Side-chain swaps in a minibinder against pyridoxal kinase

The target is pyridoxal kinase from Lactobacillales, an enzyme that phosphorylates vitamin B6.

Target sequence: MSEQVLVINDLPGVAKVAGMSNLPILEAAQFEVALLPTLLLSTHTLGYPGIVKHYLNESFDDILAHWKDLNVQFRATLTGYFADSKQIVTVIDYLESLDYDMPVIIDPIMADFGKLYAGFSEDFPEKFRKLVKYADIIVPNLTEACLITDYPYSDDLGPEDYPKIAQKLCDLGAKTVVLTSVFQHEGKREEETGYYVYSENTEPFYHMHEKEDVWFKGVGDISVSFITAYYLLGHSVKDAVIKSSDYIEKSLRHSTTVDRDPNLGIYFEPIIPEFSNDIDEIRKQQ

The site is built mostly from loops, and facing it is a 64-residue minibinder with two helices.

Starting binder sequence: GLSVARLLAFAESQRNLALEVIRMLREEGGQMSEVEKAEKIEAIEMLLREIAHALKKAQKKLAQ

Backbone model:
């Protein structure tokens, strides 16, 4: 009966990103979300002056320990933002303690544009590396993938680098790697963006689309949420990425049409009826 | 795609946010931790990247 999915992510109250994007998408797919907040925020960190943060400290550990004491078994785990490396260790210990298997989807939020985010210790990528071995799917941008694998980052990374980086993540134990914000064709470097999907001993798969005109907050969060939903319903990671990309493009088109403030995050809620209908059709056939 | 006019309106919006974050750093930075200051500088950098991206798109549309 339970379709409980453990979601480990930060929880901003206004401007839906992170856990507040994961939750409505997964529940529209008829999964019950068990949300473990890593950090409570009044808004996301890039949006508003005077942001209020509340750190969970030992409560993060205590909540997860209580769910284990109650013998709660999850259908899957989705991880996003960790507030510090101690939370990573707690989750590794939890996963090691399980007497059952479940899919683990990792969005390894730590960096962009060649730089680790402010506030993380320099050992954060090293601590994260041990979590990679649990990943059925890991969804890094190029900066994150380079930090996790010690692959040299440069702004000139391209298709000759992607197989090497993806293989290093597989060597760390990830089953399927989804590199984001890649390009496929040198002549289209400035015009296209997309995904590079790789599992060990398979042919890699590119899914490419035209770069958007403006950047909305939260695109990565809804991307991994859609990927997770379709993957848990039995789609290949390749097909889940295609589905996710389609819903993101629809959400971007709608957000642009209604002049959505990009700081409020991508306006995905209007596509939920179409998404829920597709999910319902898939579940009827199972 | 967005028109040039809408891309410029977006750039102006992000510029206004960046100026507010700069004001907070200048006026209230003495009451902030080093991490809080670093996070705000990081936010300004991201807003500037968003402006640059929108302007690059606007220039491309004008060249057509």
């Amino acid at each position: 009966m339970s379709e409980q999915v453990l979601v480990i992510n930060d929880l901003p109250g206004v401007a839906k990103v992170a856990g507040m994007s994961n939750l409505p998408i997964l529940e529209a797919a008829q999964f019950e979300v068990a949300l473990l907040p890593t950090l409570l925020l009044s808004t996301h960190t890039l949006g508003y002056p005077g942001i209020v943060k509340h750190y969970l400290n030992e409560s993060f550990d205590d909540i997860l320990a209580h769910w284990k004491d109650l013998n709660v078994q999850f259908r899957a785990t989705l991880t996003g933002y960790f507030a510090d490396s101690k939370q990573i260790v707690t989750v590794i210990d939890y996963l090691e303690s399980l007497d059952y298997d479940m899919p683990v989807i990792i969005d390894p939020i730590m960096a962009d544009f060649g730089k680790l985010y402010a506030g993380f210790s320099e050992d954060f990528p090293e601590k994260f590396r041990k979590l990679v071995k649990y990943a059925d799917i890991i969804v890094p941008n190029l900066t994150e993938a380079c930090l996790i694998t010690d692959y040299p980052y440069s702004d000139d990374l391209g298709p000759e680098d992607y197989p090497k980086i993806a293989q290093k993540l597989c060597d760390l134990g990830a089953k399927t790697v989804v590199l984001t914000s890649v390009f496929q064709h040198e002549g289209k470097r400035e015009e296209e963006t997309g995904y590079y999907v790789y599992s060990e001993n398979t042919e890699p798969f590119y899914h490419m689309h035209e770069k958007e005109d403006v950047w909305f907050k939260g695109v990565g969060d809804i991307s991994v949420s859609f990927i997770t939903a379709y993957y848990l319903l039995g789609h290949s990671v390749k097909d889940a990425v295609i589905k996710s990309s389609d819903y993101i493009e629809k959400s971007l088109r709608h957000s642009t049409t209604v002049d959505r403030d990009p700081n409020l995050g991508i306006y995905f809620e209007p596509i939920i009826p179409e998404f829920s209908n597709d999910i319902d059709e898939i579940r009827k056939q199972q | 795609g967005l028109s040039v006019a809408r891309l410029l309106a977006f750039a102006e919006s992000q510029r206004n946010l960046a100026l507010e974050v700069i004001r907070m750093l200048r006026e209230e930075g003495g009451q902030m931790s080093e991490v809080e200051k670093a996070e705000k500088i990081e936010a300004i950098e991201m807003l500037l990247r968003e402006i640059a991206h929108a302007l690059k798109k606007a220039q491309k549309k004008l060249a057509q």

At the heart of the site is the target loop from K211 to K217, which offers exposed backbone, nonpolar V214 and W215, and charged D213 and K217. Around it lie the target's T45 to K53, F113 to A118, E190 and E191, and T256 to N263. All structures and binding effects here are computed, not measured. Each mutant is made from the running best and compared with it.

1. In the L2M mutant, the predicted interaction with the target is strengthened. This residue, in the loop ahead of helix 1, keeps its backbone hydrogen bond to target D213 and its contact with V214, while the side chain trades T256 for D213. Flexible, unbranched methionine may lie more easily along that loop. L2M is carried forward.

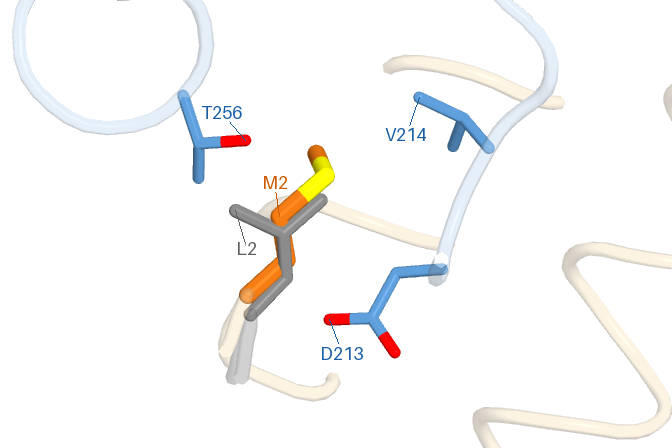
L2M beside target D213, V214 and T256, with the old side chain gray, the new one orange and target residues blue. Throughout, dashed lines are the polar contacts of just the one model drawn; the discussion ignores those that don't recur across predictions.

2. If the binder acquires L17M, E42D and L47V, the complex is expected to be less stable. On helix 1, M17 sits closer against target G47 and N263. On helix 2, D42 keeps the hydrogen bond to the target's A118 backbone and gains a salt bridge with K115, but stops resting against Y117 and A118, while V47 loses target G47. Shortening these two side chains probably costs more than the new contacts repay.

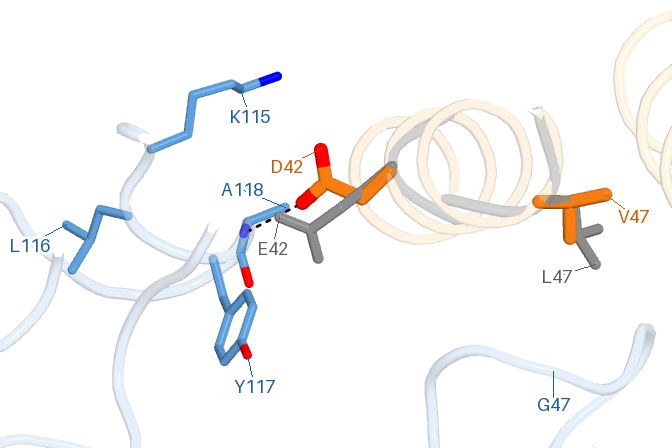
E42D and L47V with target G47, K115, Y117 and A118.

3. The E39N, E42H, E50S form is predicted to grip the target far less tightly. These helix 2 glutamates supply salt bridges to target K53 (from E39) and K217 (from E50), and a hydrogen bond to the A118 backbone (from E42). The mutant cannot be placed reliably, so lost charge pairing is only a plausible explanation.

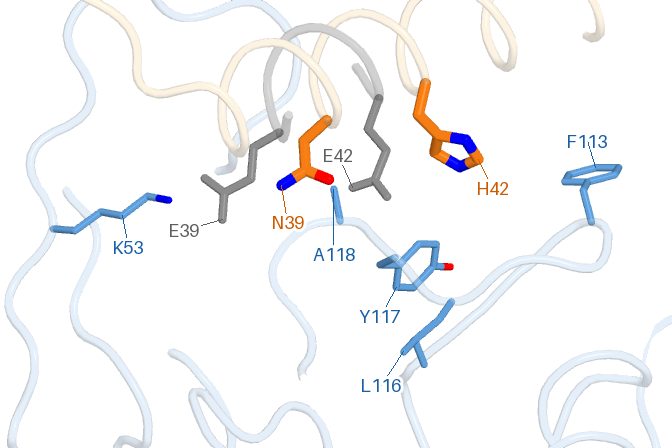
E42H and E39N with target K53, F113, Y117 and A118.

4. Given Q14A, computed binding drops sharply. Q14, on helix 1, hydrogen bonds to target N263, which an alanine side chain cannot do. No trustworthy bound structure emerges, so we cannot tell whether that bond or some other role of the glutamine is what matters.

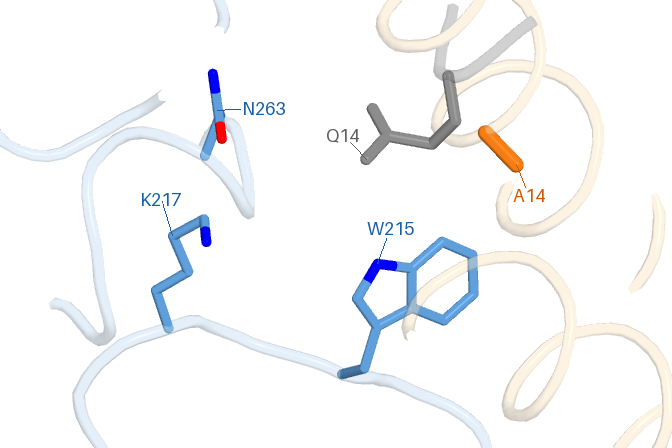
Q14A with target W215, K217 and N263.

5. When R49Q and E50Q are introduced into helix 2 of the running best, predicted binding declines steeply. Q49 still lies against target F113. Q50 gives up the salt bridge with target K217, instead touching W215 and hydrogen bonding to its backbone, and binder Q14 loses its bond to N263. A neutral amide may be a poor substitute opposite a lysine, though the two swaps are not separated.

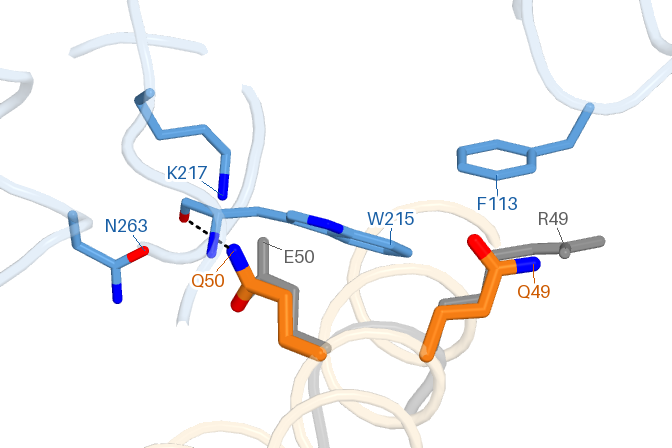
E50Q and R49Q with target F113, W215, K217 and N263.

6. In the M24L, L47I, K60R mutant, the modelled interaction is roughly preserved. L24, on helix 1, keeps target P49 but loses G50. On helix 2, I47 lets go of target G47, and R60 drops the E191 salt bridge and only grazes E190. Binder Q14 and E20 also lose target N263 and P49, respectively. These contacts seem dispensable here, so the missing hydrogen bond alone hardly explains Q14A. The swaps are not kept.

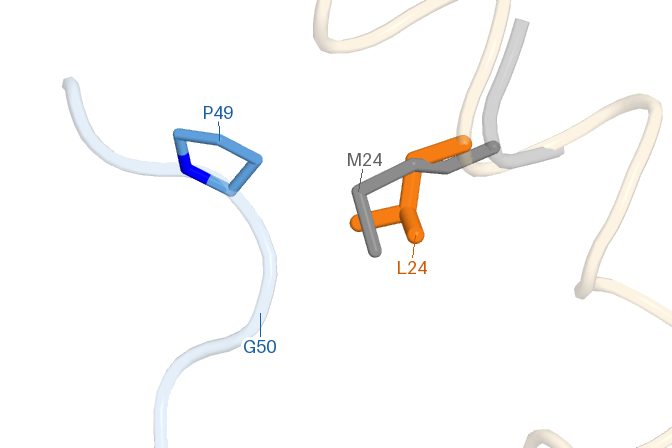
M24L with target P49 and G50.

7. Assuming the binder acquires A38Y, the complex is predicted to be less stable. Alanine at this helix 2 position just brushes target A118, whereas tyrosine settles against it, and binder M2 picks up target T256. The contacts only increase, so they do not explain the result.

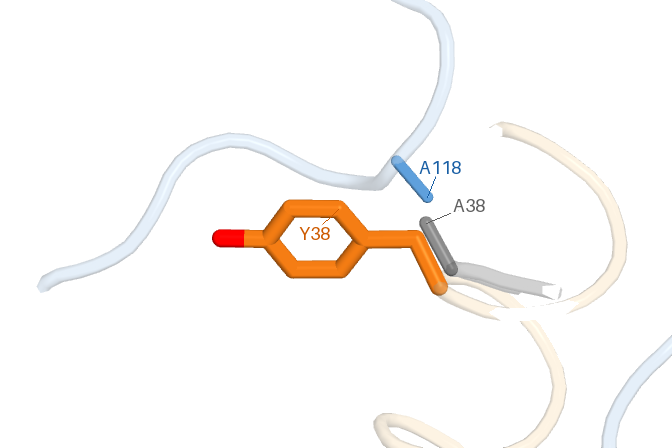
A38Y with target A118.

8. The M2R, A38F form is expected to hold the target far less tightly. R2 loses the backbone hydrogen bond to target D213 and the packing against D213 and V214, and nearby binder R6 loses its bond to the T256 backbone. F38, like alanine, scarcely reaches target A118. The likelier cause is that a charge at position 2 unseats the binder's N-terminal end, but F38 may contribute.

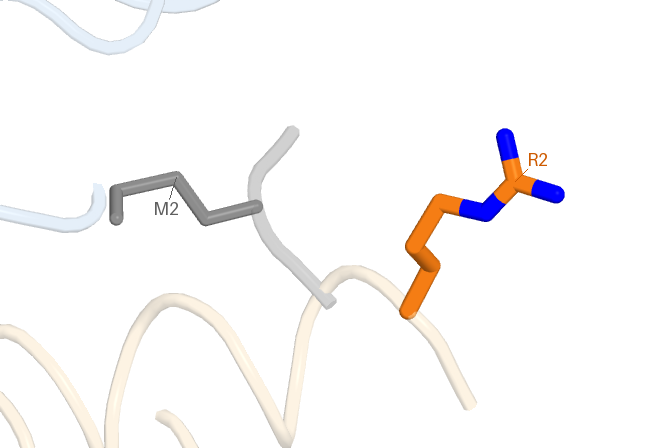
M2R, with the old binder laid onto the new pose and no target residue close enough to draw.

9. Given V21L and H53Y, predicted binding rises. On helix 1, the longer leucine rests on target P49, which valine only skims. On helix 2, Y53 keeps histidine's hydrogen bond to the target's E212 backbone and its contact with W215, and spreads onto D213 and V214. Fuller packing at either position may outweigh binder K57's lost hold on target K211. Both swaps join L2M in the running best.

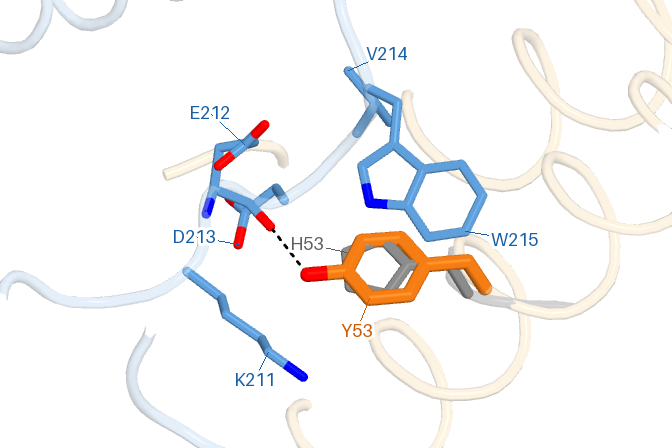
H53Y with the target loop from K211 to W215.

10. When A43F and E50Y enter the running best, computed binding declines severely. Both are on helix 2, where A43 lightly touches target T45, and E50 lies against W215 and pairs with K217. The mutant has no dependable placement; crowding by the rings, loss of the charge pair or both could be responsible.

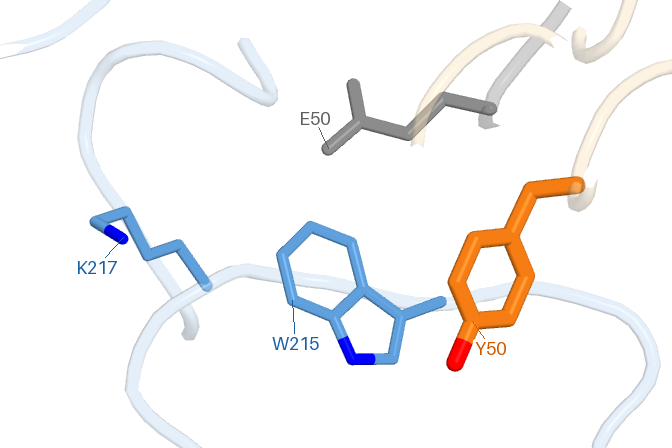
E50Y with target W215 and K217.

11. In the Y53S, A54L mutant, the predicted interaction is greatly weakened. S53 retains only target W215, losing D213, V214 and the bond to the E212 backbone. Neighbouring L54 newly reaches target V214, binder K57 bonds to the E212 backbone, and binder L17 gains Y48 and P49. These scattered gains apparently cannot replace a ring lying along the loop.

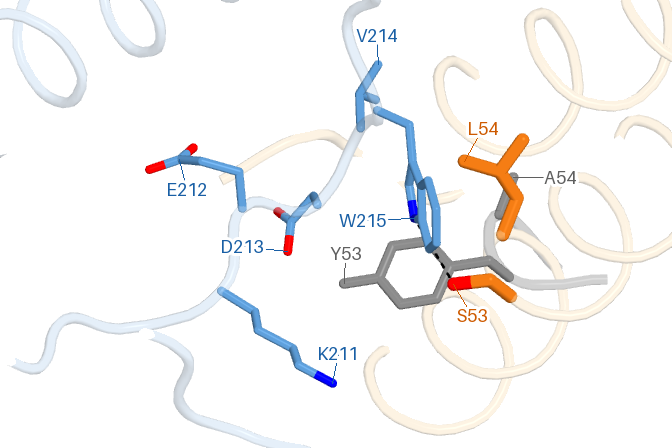
Y53S and A54L with target K211 to W215.

12. With Y53F and K56R, the complex is expected to be less stable. F53 covers target D213, V214 and W215 as tyrosine does, but has no hydroxyl for the E212 backbone. One turn along, R56 fails to keep lysine's salt bridge with target E190. Since the ring contacts survive, one or both polar losses probably account for the decline.

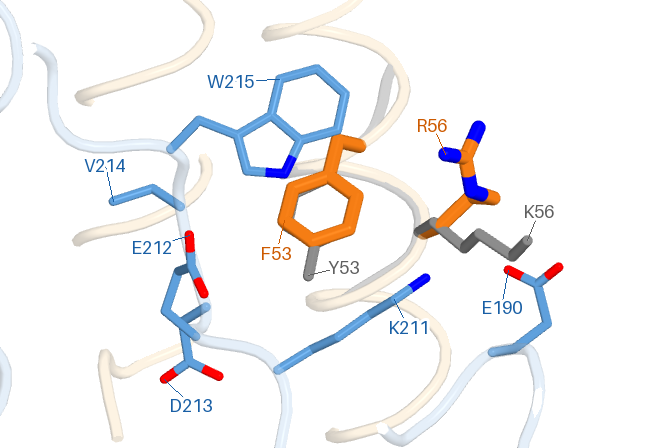
Y53F and K56R with target E190 and K211 to W215.

13. The L21Q, L47F, E50Q form is modelled as gripping the target less tightly. Q21 leaves target P49 and only brushes G47 and Y48, while F47 stays on target G47. Q50 keeps target W215 but again loses K217. Binder Q14, E20 and E39 also shed contacts. Poorer nonpolar cover of the proline and the missing salt bridge are both reasonable suspects.

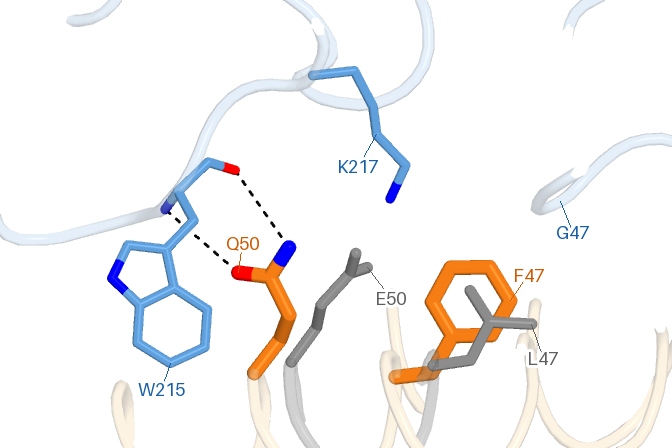
E50Q and L47F with target G47, W215 and K217.

14. Given R49Y and Y53R, predicted binding drops a long way. Y49 adds target W215 to F113. R53 hydrogen bonds to the target backbone at E212 and D213 and keeps W215, but no longer lies across D213 and V214, and binder K56 loses E190. Extra hydrogen bonding seems not to replace the ring at 53, although Y49 may share the blame.

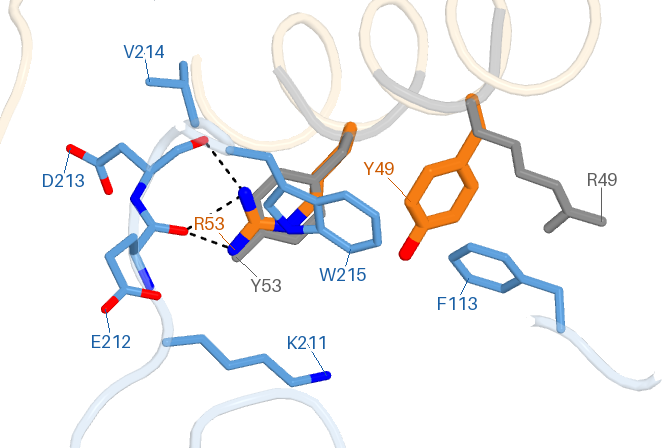
Y53R and R49Y with target F113 and K211 to W215.

15. When S13K, M46F and K57I are introduced, computed binding improves. On helix 1, where serine only grazes target N263, K13 forms a salt bridge with D261. On helix 2, F46 keeps methionine's contacts with target F113 and W215 and adds the target's L46 and K217. I57 rests on target D213 as lysine does, and binder R49 gains W215. The new charge pair and a better-filled nonpolar patch are the likely contributors, though neither is isolated. All three swaps are kept.

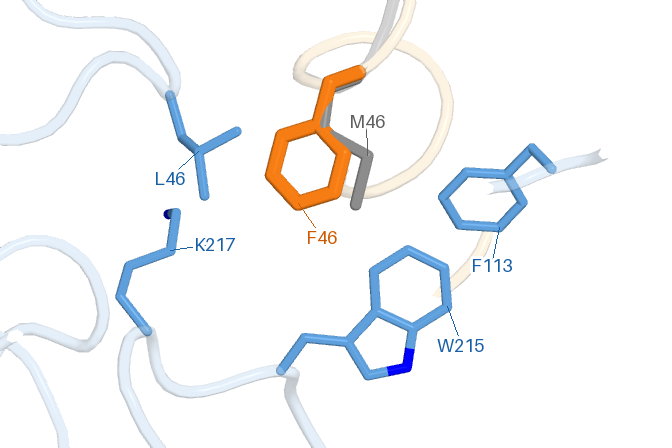
M46F with target L46, F113, W215 and K217.

16. In the R49W mutant, the predicted interaction is weakened. Tryptophan meets the same target residues as arginine, F113 and W215, while binder Y53 loses D213. A flexible cation may suit these aromatic rings better than a bulky indole, which may also disturb the fit one turn away. R49 stays.

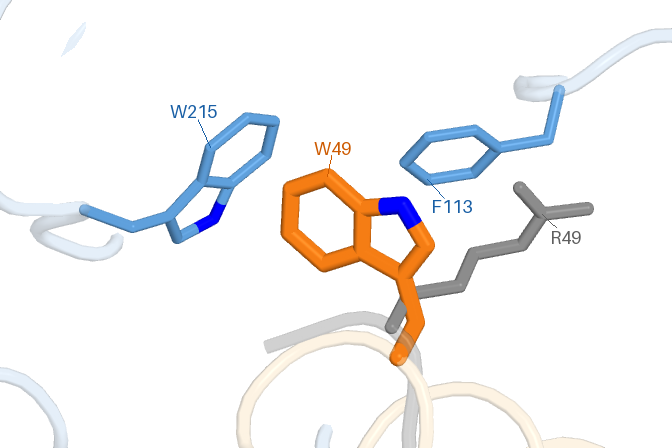
R49W with target F113 and W215.

The best design overall is mutant 15, which carries L2M, S13K, V21L, M46F, H53Y and K57I. Its interface is modelled with confidence, and it is predicted to bind far better than the start.

Final binder sequence: GMSVARLLAFAEKQRNLALELIRMLREEGGQMSEVEKAEKIEAIEFLLREIAYALKIAQKKLAQ

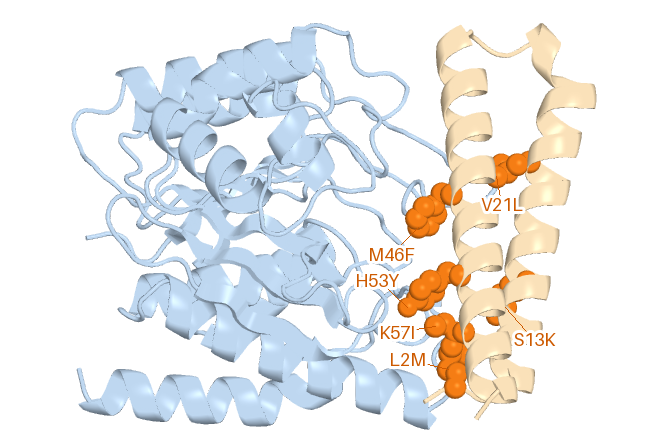
The final complex, with the target pale blue, the binder pale orange and side chains that differ from the start as orange spheres.

The predictions favor a binder that gathers around target W215 and its loop. On helix 2, that means tyrosine at 53, combining ring packing with a hydrogen bond to the target backbone, phenylalanine at 46 in the nonpolar patch, arginine at 49 against F113 and W215, and glutamate at 50 opposite K217. Elsewhere on the binder they favor methionine at 2 and glutamine at 14, both supported by single swaps, and leucine at 21 over target P49. The best design also matches charges around the site, with binder R6, K13 and K56 facing target D259, D261 and E190, and binder E39 and E45 facing target K53 and K115.

The predictions disfavor aromatic rings at binder positions 38 and 49, arginine at 2, alanine at 14, replacing Y53, and shortening or neutralizing the helix 2 glutamates at 39, 42 and 50, though much of this evidence comes from combined swaps. Conservative changes at 24, 47 and 60 can be tolerated, and added contact alone does not guarantee better predicted binding.